# Fitting a minibinder to a bacterial DNA-binding protein

How do you cover a surface that is greasy in some places and charged in others? The site on this bacterial DNA-binding protein mixes hydrophobic helix faces with arginines and an exposed strand edge. A binder has to bury the hydrocarbon while accommodating the polar groups.

Target sequence: MTTVYVETSILSYLTARPTRDLLATARQQMTREWWDTRRARFDLFVSPLVEQEVRRGDPDAARRRVEAAHIALAAVHGMDYLLTWNCRHIDNAETKPVIRSVCARHGYACPEICTPEELMGDQDEC

The starting design, a 73-residue minibinder with three helices: SREELRQRVLKLMLSDLISEFEEEGIEEDEEKEIREAQKIIDATEAKVVPIPAGTKINPKNFKKVIKELVENN

Computed backbone of the complex, before any changes:
């Protein structure tokens, strides 16, 4: 069954309190919908890094080391998808080719980096 | 061992990724960032853990649920 590494921001939006920020509200709603209606199609995984981040309650630092660690964990474990809302260095059109190059350099396929909206099974929506 | 190989590759991949990532408008010590990332890998034992089907996640339980998943694997 298709495998998905669930990056910390997914849990953050899944459990966040209501907010006045329209973008954050939309992400909360899309994340909840995916979790409730689509996740059964996938084998989901987290890591001790995700546990560490949820325990600390402070994942907002855009740290290169944390972002890189999530990617590397997903790649070396052969995950089909890396599910995230982190657009700075994980789900970013400028960095995805770089990530693919690094994974290939070490002999690993790059997981498909995407958002919950992208995994709603709407590849045939027209 | 296979686990040792995975940890070695993961650390090398981490180093490469950190070197390729740029933090816009922020000055950072790349060597320090790499050292800190390697500590993360060591502390996490380079593993992933499954979230069982039917697992419920809400604001009241999620920290405990994730902690138990990690501790039981």
């Amino acid at each position: 069954m298709t495998t998905v590494y669930v990056e910390t921001s997914i849990l953050s939006y899944l459990t966040a309190r209501p907010t006045r920020d329209l973008l954050a509200t939309a992400r909360q709603q899309m994340t909840r919908e995916w979790w409730d209606t689509r996740r059964a199609r996938f084998d989901l995984f987290v890591s001790p890094l995700v546990e560490q981040e949820v325990r600390r309650g402070d994942p907002d630092a855009a740290r290169r080391r944390v972002e890189a660690a999530h990617i590397a964990l997903a790649a070396v474990h052969g995950m089909d998808y890396l599910l995230t809302w982190n657009c700075r260095h994980i789900d970013n059109a400028e960095t995805k080719p770089v990530i693919r190059s690094v994974c290939a350099r070490h002999g690993y396929a790059c997981p498909e980096i995407c958002t919950p909206e992208e995994l709603m099974g709407d590849q045939d929506e027209c | 061992s296979r686990e040792e190989l995975r940890q070695r590759v993961l650390k090398l991949m981490l180093s490469d990724l950190i070197s390729e990532f740029e933090e816009e408008g922020i000055e950072e010590d790349e060597e320090k960032e790499i050292r800190e990332a390697q500590k993360i890998i060591d502390a996490t034992e380079a593993k992933v853990v499954p979230i069982p089907a039917g697992t419920k996640i809400n604001p009241k339980n999620f920290k405990k649920v994730i902690k138990e998943l990690v501790e039981n694997n």

Every structure and binding outcome here comes from computation, and none from measurement. Each step edits the best binder so far, called the template, and is compared with it.

## 1. Glutamate 28 to leucine

Does predicted binding drop when glutamate 28 changes to leucine?

Prediction: No, it holds steady. Glu28, in the loop after the binder's first helix, has no consistent contact, and leucine only grazes the target's Arg64. It apparently finds little surface to bury. The template stays.

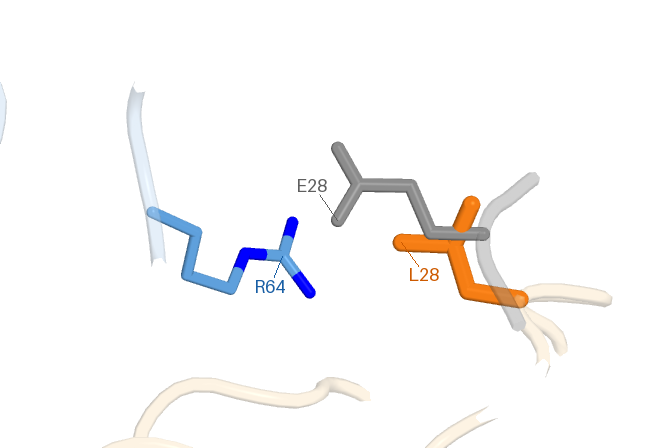
Glutamate 28 to leucine near the target's Arg64, with the old side chain gray, the new one orange and target residues blue. Each close-up shows one of several predicted models, with close polar atoms joined by dashes; the text follows the consensus of the predictions, so the two can differ.

## 2. Valine 49 to leucine

Does valine 49 to leucine give the target a stronger predicted partner?

Prediction: No, an equivalent one. Both residues, in the binder's long loop, form a backbone hydrogen bond with the target's Val46. Side-chain packing moves from Val46 to the target's Pro48, while binder Lys67 leaves the target's Glu51. This looks like an even trade, and valine stays.

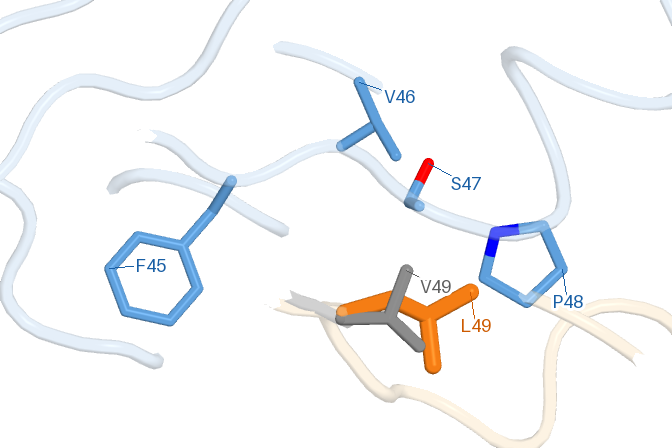
Valine 49 to leucine beside the target's Phe45, Val46, Ser47 and Pro48.

## 3. Phenylalanine 62 to proline

Does phenylalanine 62 to proline hurt or help modelled binding?

Prediction: It hurts. Phe62, in the binder's third helix, rests against the target's Thr15 and Val54. Proline reaches only Thr15, although binder Lys63 picks up the target's Arg55. Lost hydrophobic coverage is a likely cause, and proline may also strain the helix. The edit is dropped.

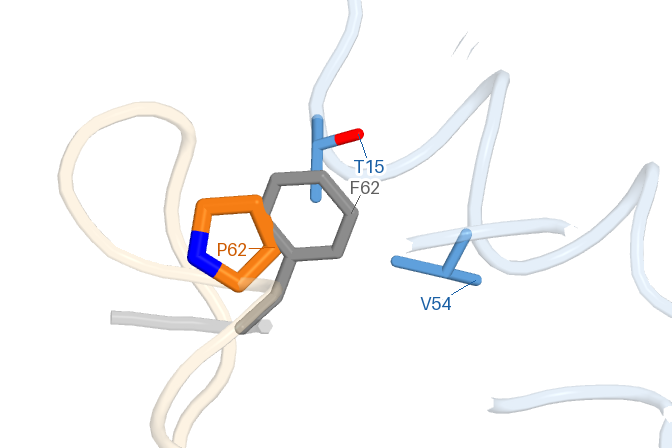
Phenylalanine 62 to proline with the target's Thr15 and Val54.

## 4. Glutamate 30 to proline, glutamate 36 to aspartate

Should we expect glutamate 30 to proline plus glutamate 36 to aspartate to boost binding?

Prediction: No, expect no change. Both sit in the binder's second helix. Proline gives up a faint contact with the target's Arg64. Asp36 lies against the target's Arg65, as glutamate does, and adds a salt bridge. Exposed charge pairs compete with water, which may limit their value. Neither edit is kept.

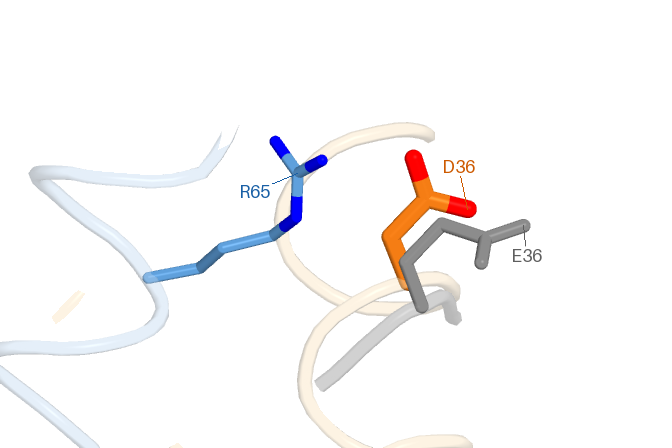
Glutamate 36 to aspartate beside the target's Arg65.

## 5. Leucine 14 to tyrosine, glutamate 30 to tyrosine

Is there a predicted binding penalty from leucine 14 to tyrosine together with glutamate 30 to tyrosine?

Prediction: None, and no bonus either. Leu14, in the binder's first helix, covers the target's Ala68 and Ala69. Tyrosine does too, and also leans on the target's Arg65 and hydrogen bonds to its backbone. Tyr30 has no lasting contact.

Elsewhere, packing comes and goes: binder Val9 gains the target's Val76, for example, while binder Leu10 loses it. The changes may cancel, and the template stands.

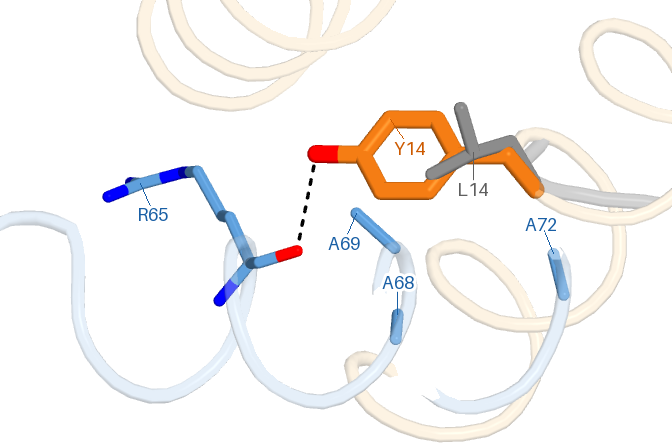
Leucine 14 to tyrosine against the target's Arg65, Ala68, Ala69 and Ala72.

## 6. Glutamate 23 to leucine

Does glutamate 23 to leucine sacrifice predicted binding strength?

Prediction: No, strength is preserved. Glu23, just past the binder's first helix, only brushes the target's Arg64 and His89, and leucine has no regular partner. The position seems too peripheral to matter much, so glutamate remains.

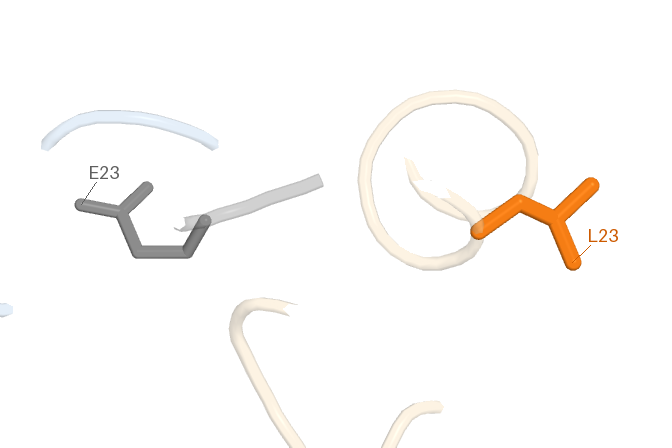
Glutamate 23 to leucine, with the old binder overlaid on the new pose and no target residue close enough to draw.

## 7. Valine 70 to phenylalanine

With valine 70 changed to phenylalanine, does computed binding fall?

Prediction: Yes, it falls. Val70, in the binder's third helix, meets the target's Pro48 and Glu51. The ring adds the target's Ser47, but binder Lys47, Val49 and Ile66 lose their packing against the target's Pro48, Val46 and Leu11, respectively. Binder Phe62 does gain Leu11, yet the bulky ring probably displaces more than it contributes. Valine stays.

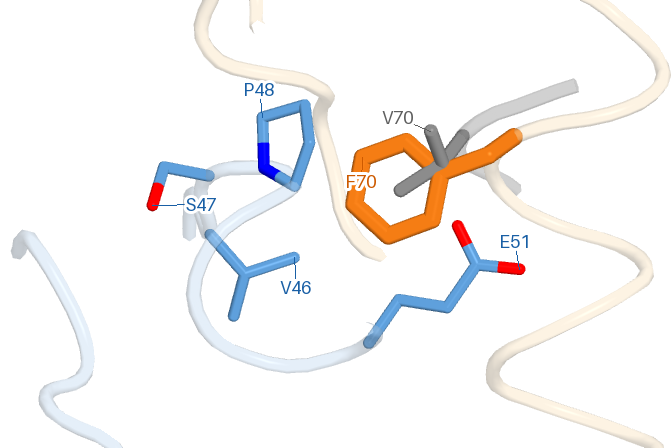
Valine 70 to phenylalanine near the target's Val46, Ser47, Pro48 and Glu51.

## 8. Phenylalanine 21 to leucine, phenylalanine 62 to leucine

Do phenylalanine 21 to leucine and phenylalanine 62 to leucine together make a stronger predicted partner?

Prediction: Yes, a stronger one. In the binder's first helix, Leu21 keeps a backbone hydrogen bond to the target's Arg64 and a contact with Ile99, but sheds the ring's packing against Arg64, Ala68 and Ile71. Binder Leu62 retains the target's Thr15 and Val54 and adds Leu11. Binder Glu20 and Lys67 let go of the target's Val98 and Glu51.

Flexible leucines may fit these surfaces more comfortably than flat rings, though neither edit can take the credit alone. Both enter the template.

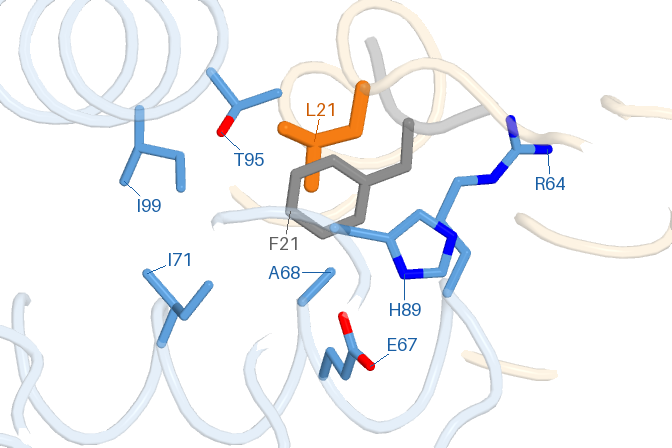
Phenylalanine 21 to leucine among target residues including Arg64, Ala68, Ile71 and Ile99.

## 9. Alanine 46 to glycine

Does alanine 46 to glycine hurt or help predicted binding?

Prediction: It helps. Either residue, in the loop after the binder's second helix, hydrogen bonds through its backbone to the target's His77, so the contacts do not explain the gain. Glycine allows backbone angles that alanine disfavors and may relax the turn. Gly46 joins the template.

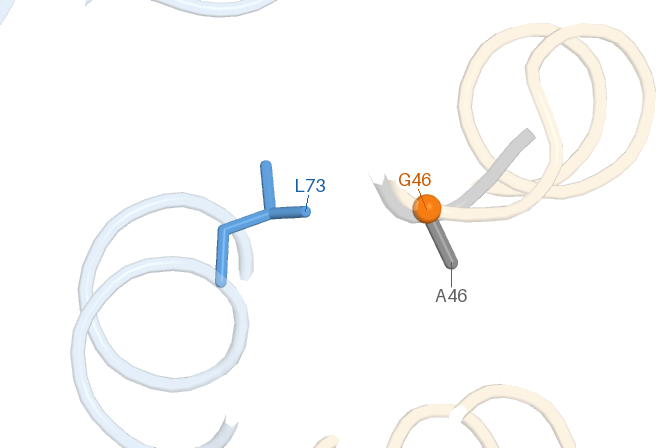
Alanine 46 to glycine near the target's Leu73.

## 10. Valine 70 to isoleucine

Is valine 70 to isoleucine expected to boost binding?

Prediction: No, expect no change. Isoleucine keeps the target's Pro48 and Glu51 and reaches Ser47, as phenylalanine does, but without costing neighboring contacts. There seems to be room for one more carbon, with no reward for it. Valine is retained.

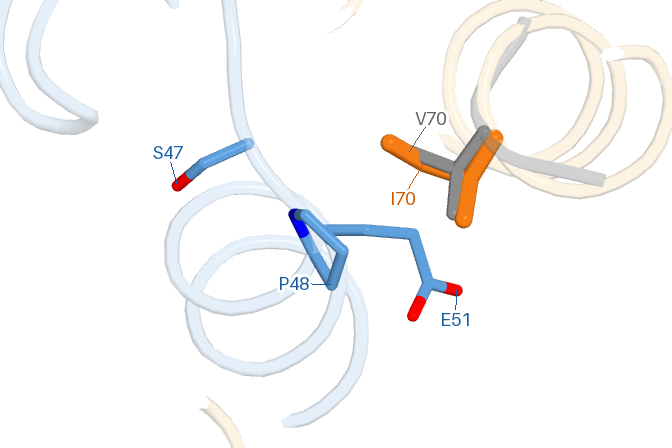
Valine 70 to isoleucine with the target's Ser47, Pro48 and Glu51.

## 11. Isoleucine 66 to leucine

Does isoleucine 66 to leucine carry a modelled binding penalty?

Prediction: None, and no bonus. Ile66, in the binder's third helix, sits against the target's Leu11 and Glu51, and leucine extends this to Val54. The two isomers presumably bury similar amounts of hydrocarbon. The template is unchanged.

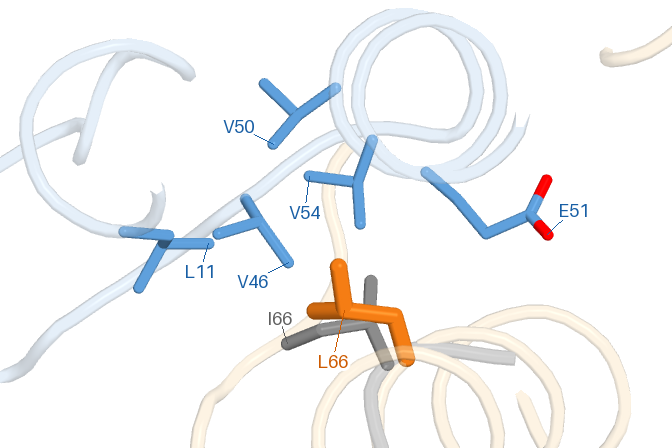
Isoleucine 66 to leucine among target residues including Leu11, Glu51 and Val54.

## 12. Alanine 53 to leucine

Does alanine 53 to leucine give up any predicted strength?

Prediction: No, strength is preserved. Ala53, in the binder's long loop, makes no persistent contact. Leu53 touches the target's Ala40 and forms a backbone hydrogen bond to the target's Arg39. These additions may be too exposed to count for much, and alanine stays.

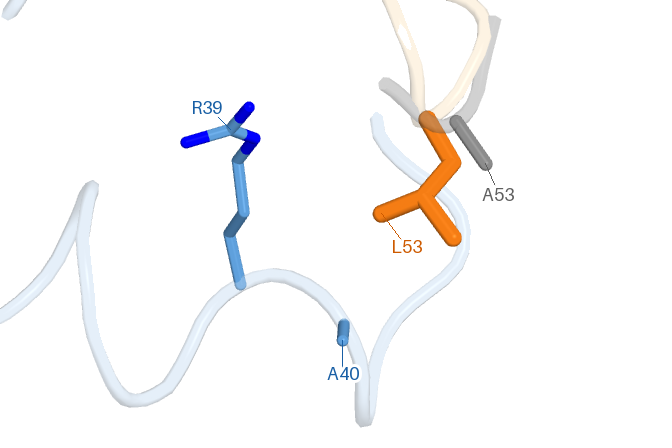
Alanine 53 to leucine beside the target's Arg39 and Ala40.

## 13. Glutamate 33 to aspartate, isoleucine 34 to phenylalanine

Does predicted binding drop with glutamate 33 to aspartate plus isoleucine 34 to phenylalanine?

Prediction: Yes, it drops. In the current template's second helix, Glu33 forms a salt bridge with the target's Arg56 and lies against Arg63, while binder Ile34 rests on the target's Arg65. Neither replacement holds a contact. Binder Ile41 also loses the target's Leu73, though binder Leu21 gains the target's Val98.

Aspartate may be too short, or the ring may fit poorly; the pair cannot tell us which. Both are discarded.

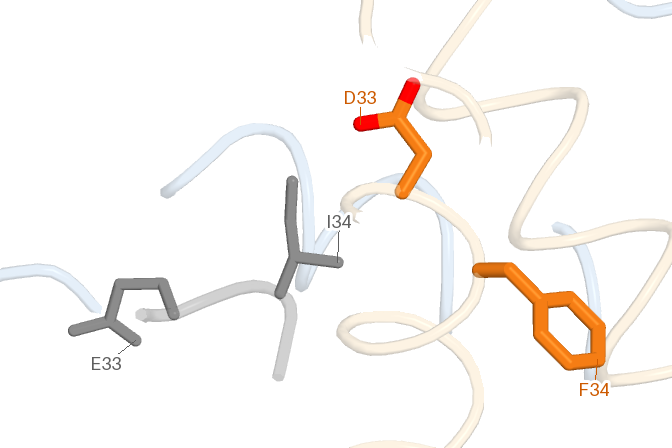
Glutamate 33 to aspartate and isoleucine 34 to phenylalanine, with the old binder overlaid on the new pose and no target residue close enough to draw.

## 14. Glycine 46 to alanine, leucine 62 to phenylalanine

Do glycine 46 to alanine and leucine 62 to phenylalanine give the target a stronger predicted partner?

Prediction: No, a weaker one. Binder Ala46 keeps the backbone bond to the target's His77. Binder Phe62 holds the target's Thr15 and Val54 but loses Leu11. Step 9 already favors glycine, so this decline does not establish a separate cost for phenylalanine. Gly46 and Leu62 remain.

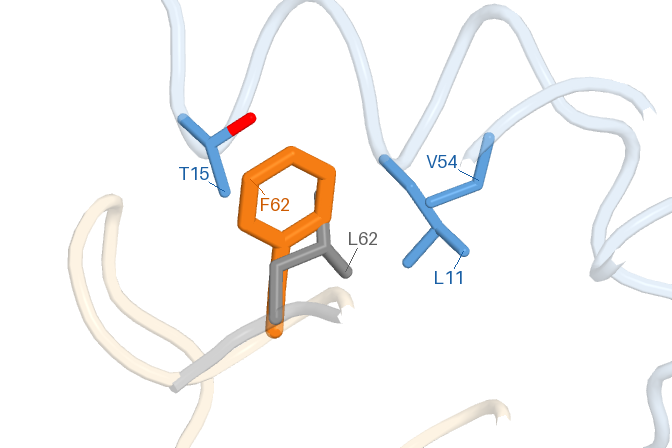
Leucine 62 to phenylalanine with the target's Leu11, Thr15 and Val54.

## 15. Glutamate 30 to glutamine, lysine 63 to arginine

Does combining glutamate 30 to glutamine with lysine 63 to arginine hurt or help computed binding?

Prediction: Neither. In this template, binder Glu30 forms a salt bridge with the target's Arg65, and neutral glutamine loses that contact. In the third helix, Lys63 only skims the target's Val54 and Arg55, whereas arginine lies along Arg55 and hydrogen bonds to its backbone. The effects may offset, or both may be small. Neither edit carries forward.

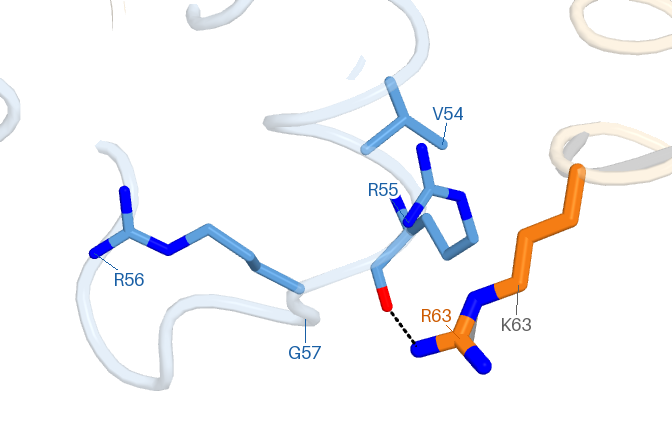
Lysine 63 to arginine near the target's Val54, Arg55, Arg56 and Gly57.

## 16. Leucine 14 to alanine

Should we expect leucine 14 to alanine to boost binding?

Prediction: Yes, a boost is likely. Binder Ala14 keeps the target's Ala68 and gives up Ala69. One helical turn away, binder Ile18 gains packing against the target's Arg64 and Ala68, plus a backbone hydrogen bond to Arg64. Binder Ile41 loses the target's Leu73.

The small side chain may let the helix settle closer. Bulk is not forbidden, since the tyrosine variant of step 5 breaks even, perhaps helped by its own hydrogen bond. Ala14 is kept.

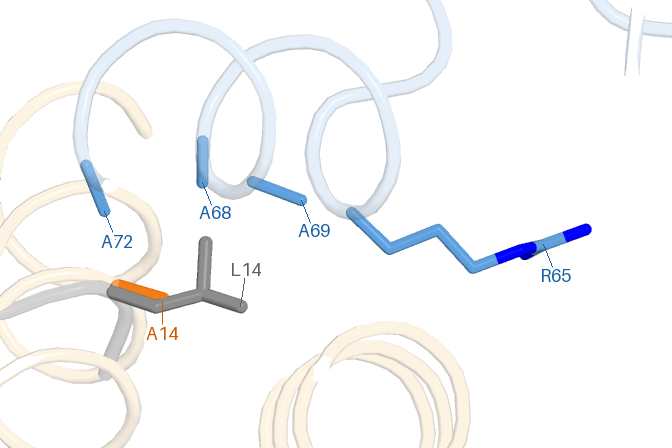
Leucine 14 to alanine facing the target's Arg65, Ala68, Ala69 and Ala72.

## What this target wants

The best design carries leucine 14 to alanine, phenylalanine 21 to leucine, alanine 46 to glycine and phenylalanine 62 to leucine. Its predicted binding is far better than that of the starting design, and its modelled interface is confident.

Final sequence: SREELRQRVLKLMASDLISELEEEGIEEDEEKEIREAQKIIDATEGKVVPIPAGTKINPKNLKKVIKELVENN

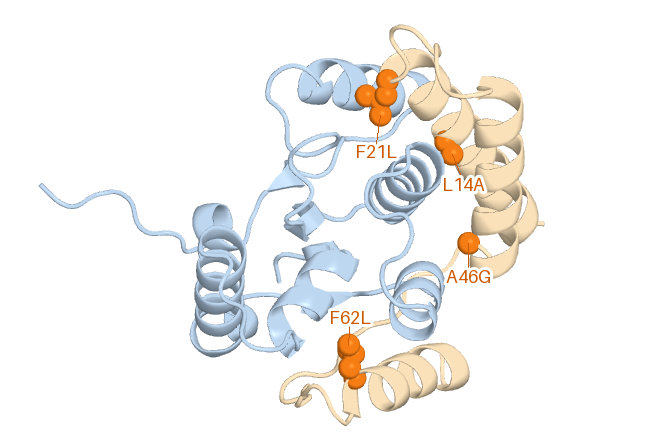
The final complex, with the target pale blue, the binder pale orange and side chains that differ from the start as orange spheres.

The predictions favor a hydrophobic face on the binder's first helix. Leu10, Met13 and Leu17, never edited here, cover a target patch that includes Ile71, Ala72, Val76 and Val102. Binder position 14 does best with alanine, alongside Ile18, and leucine serves at 21, tested only together with leucine at 62. At the edge, binder Asp16 and Glu20 pair with the target's Arg105.

The second helix offers Glu33 and nonpolar packing to the target's arginine-rich stretch around Arg65. In the long loop, the models prefer glycine at 46, and binder Val49 and Ile51 make backbone hydrogen bonds with the target's Val46 and Leu44. The third helix suits moderate aliphatic side chains: leucine at 62, isoleucine or leucine at 66, and valine or isoleucine at 70.

The predictions argue against proline at binder position 62, phenylalanine at 70, and the combination of aspartate at 33 with phenylalanine at 34. Leucines at peripheral positions 23, 28 and 53 bring no computed benefit, while every edit that is kept makes a side chain smaller at an existing contact.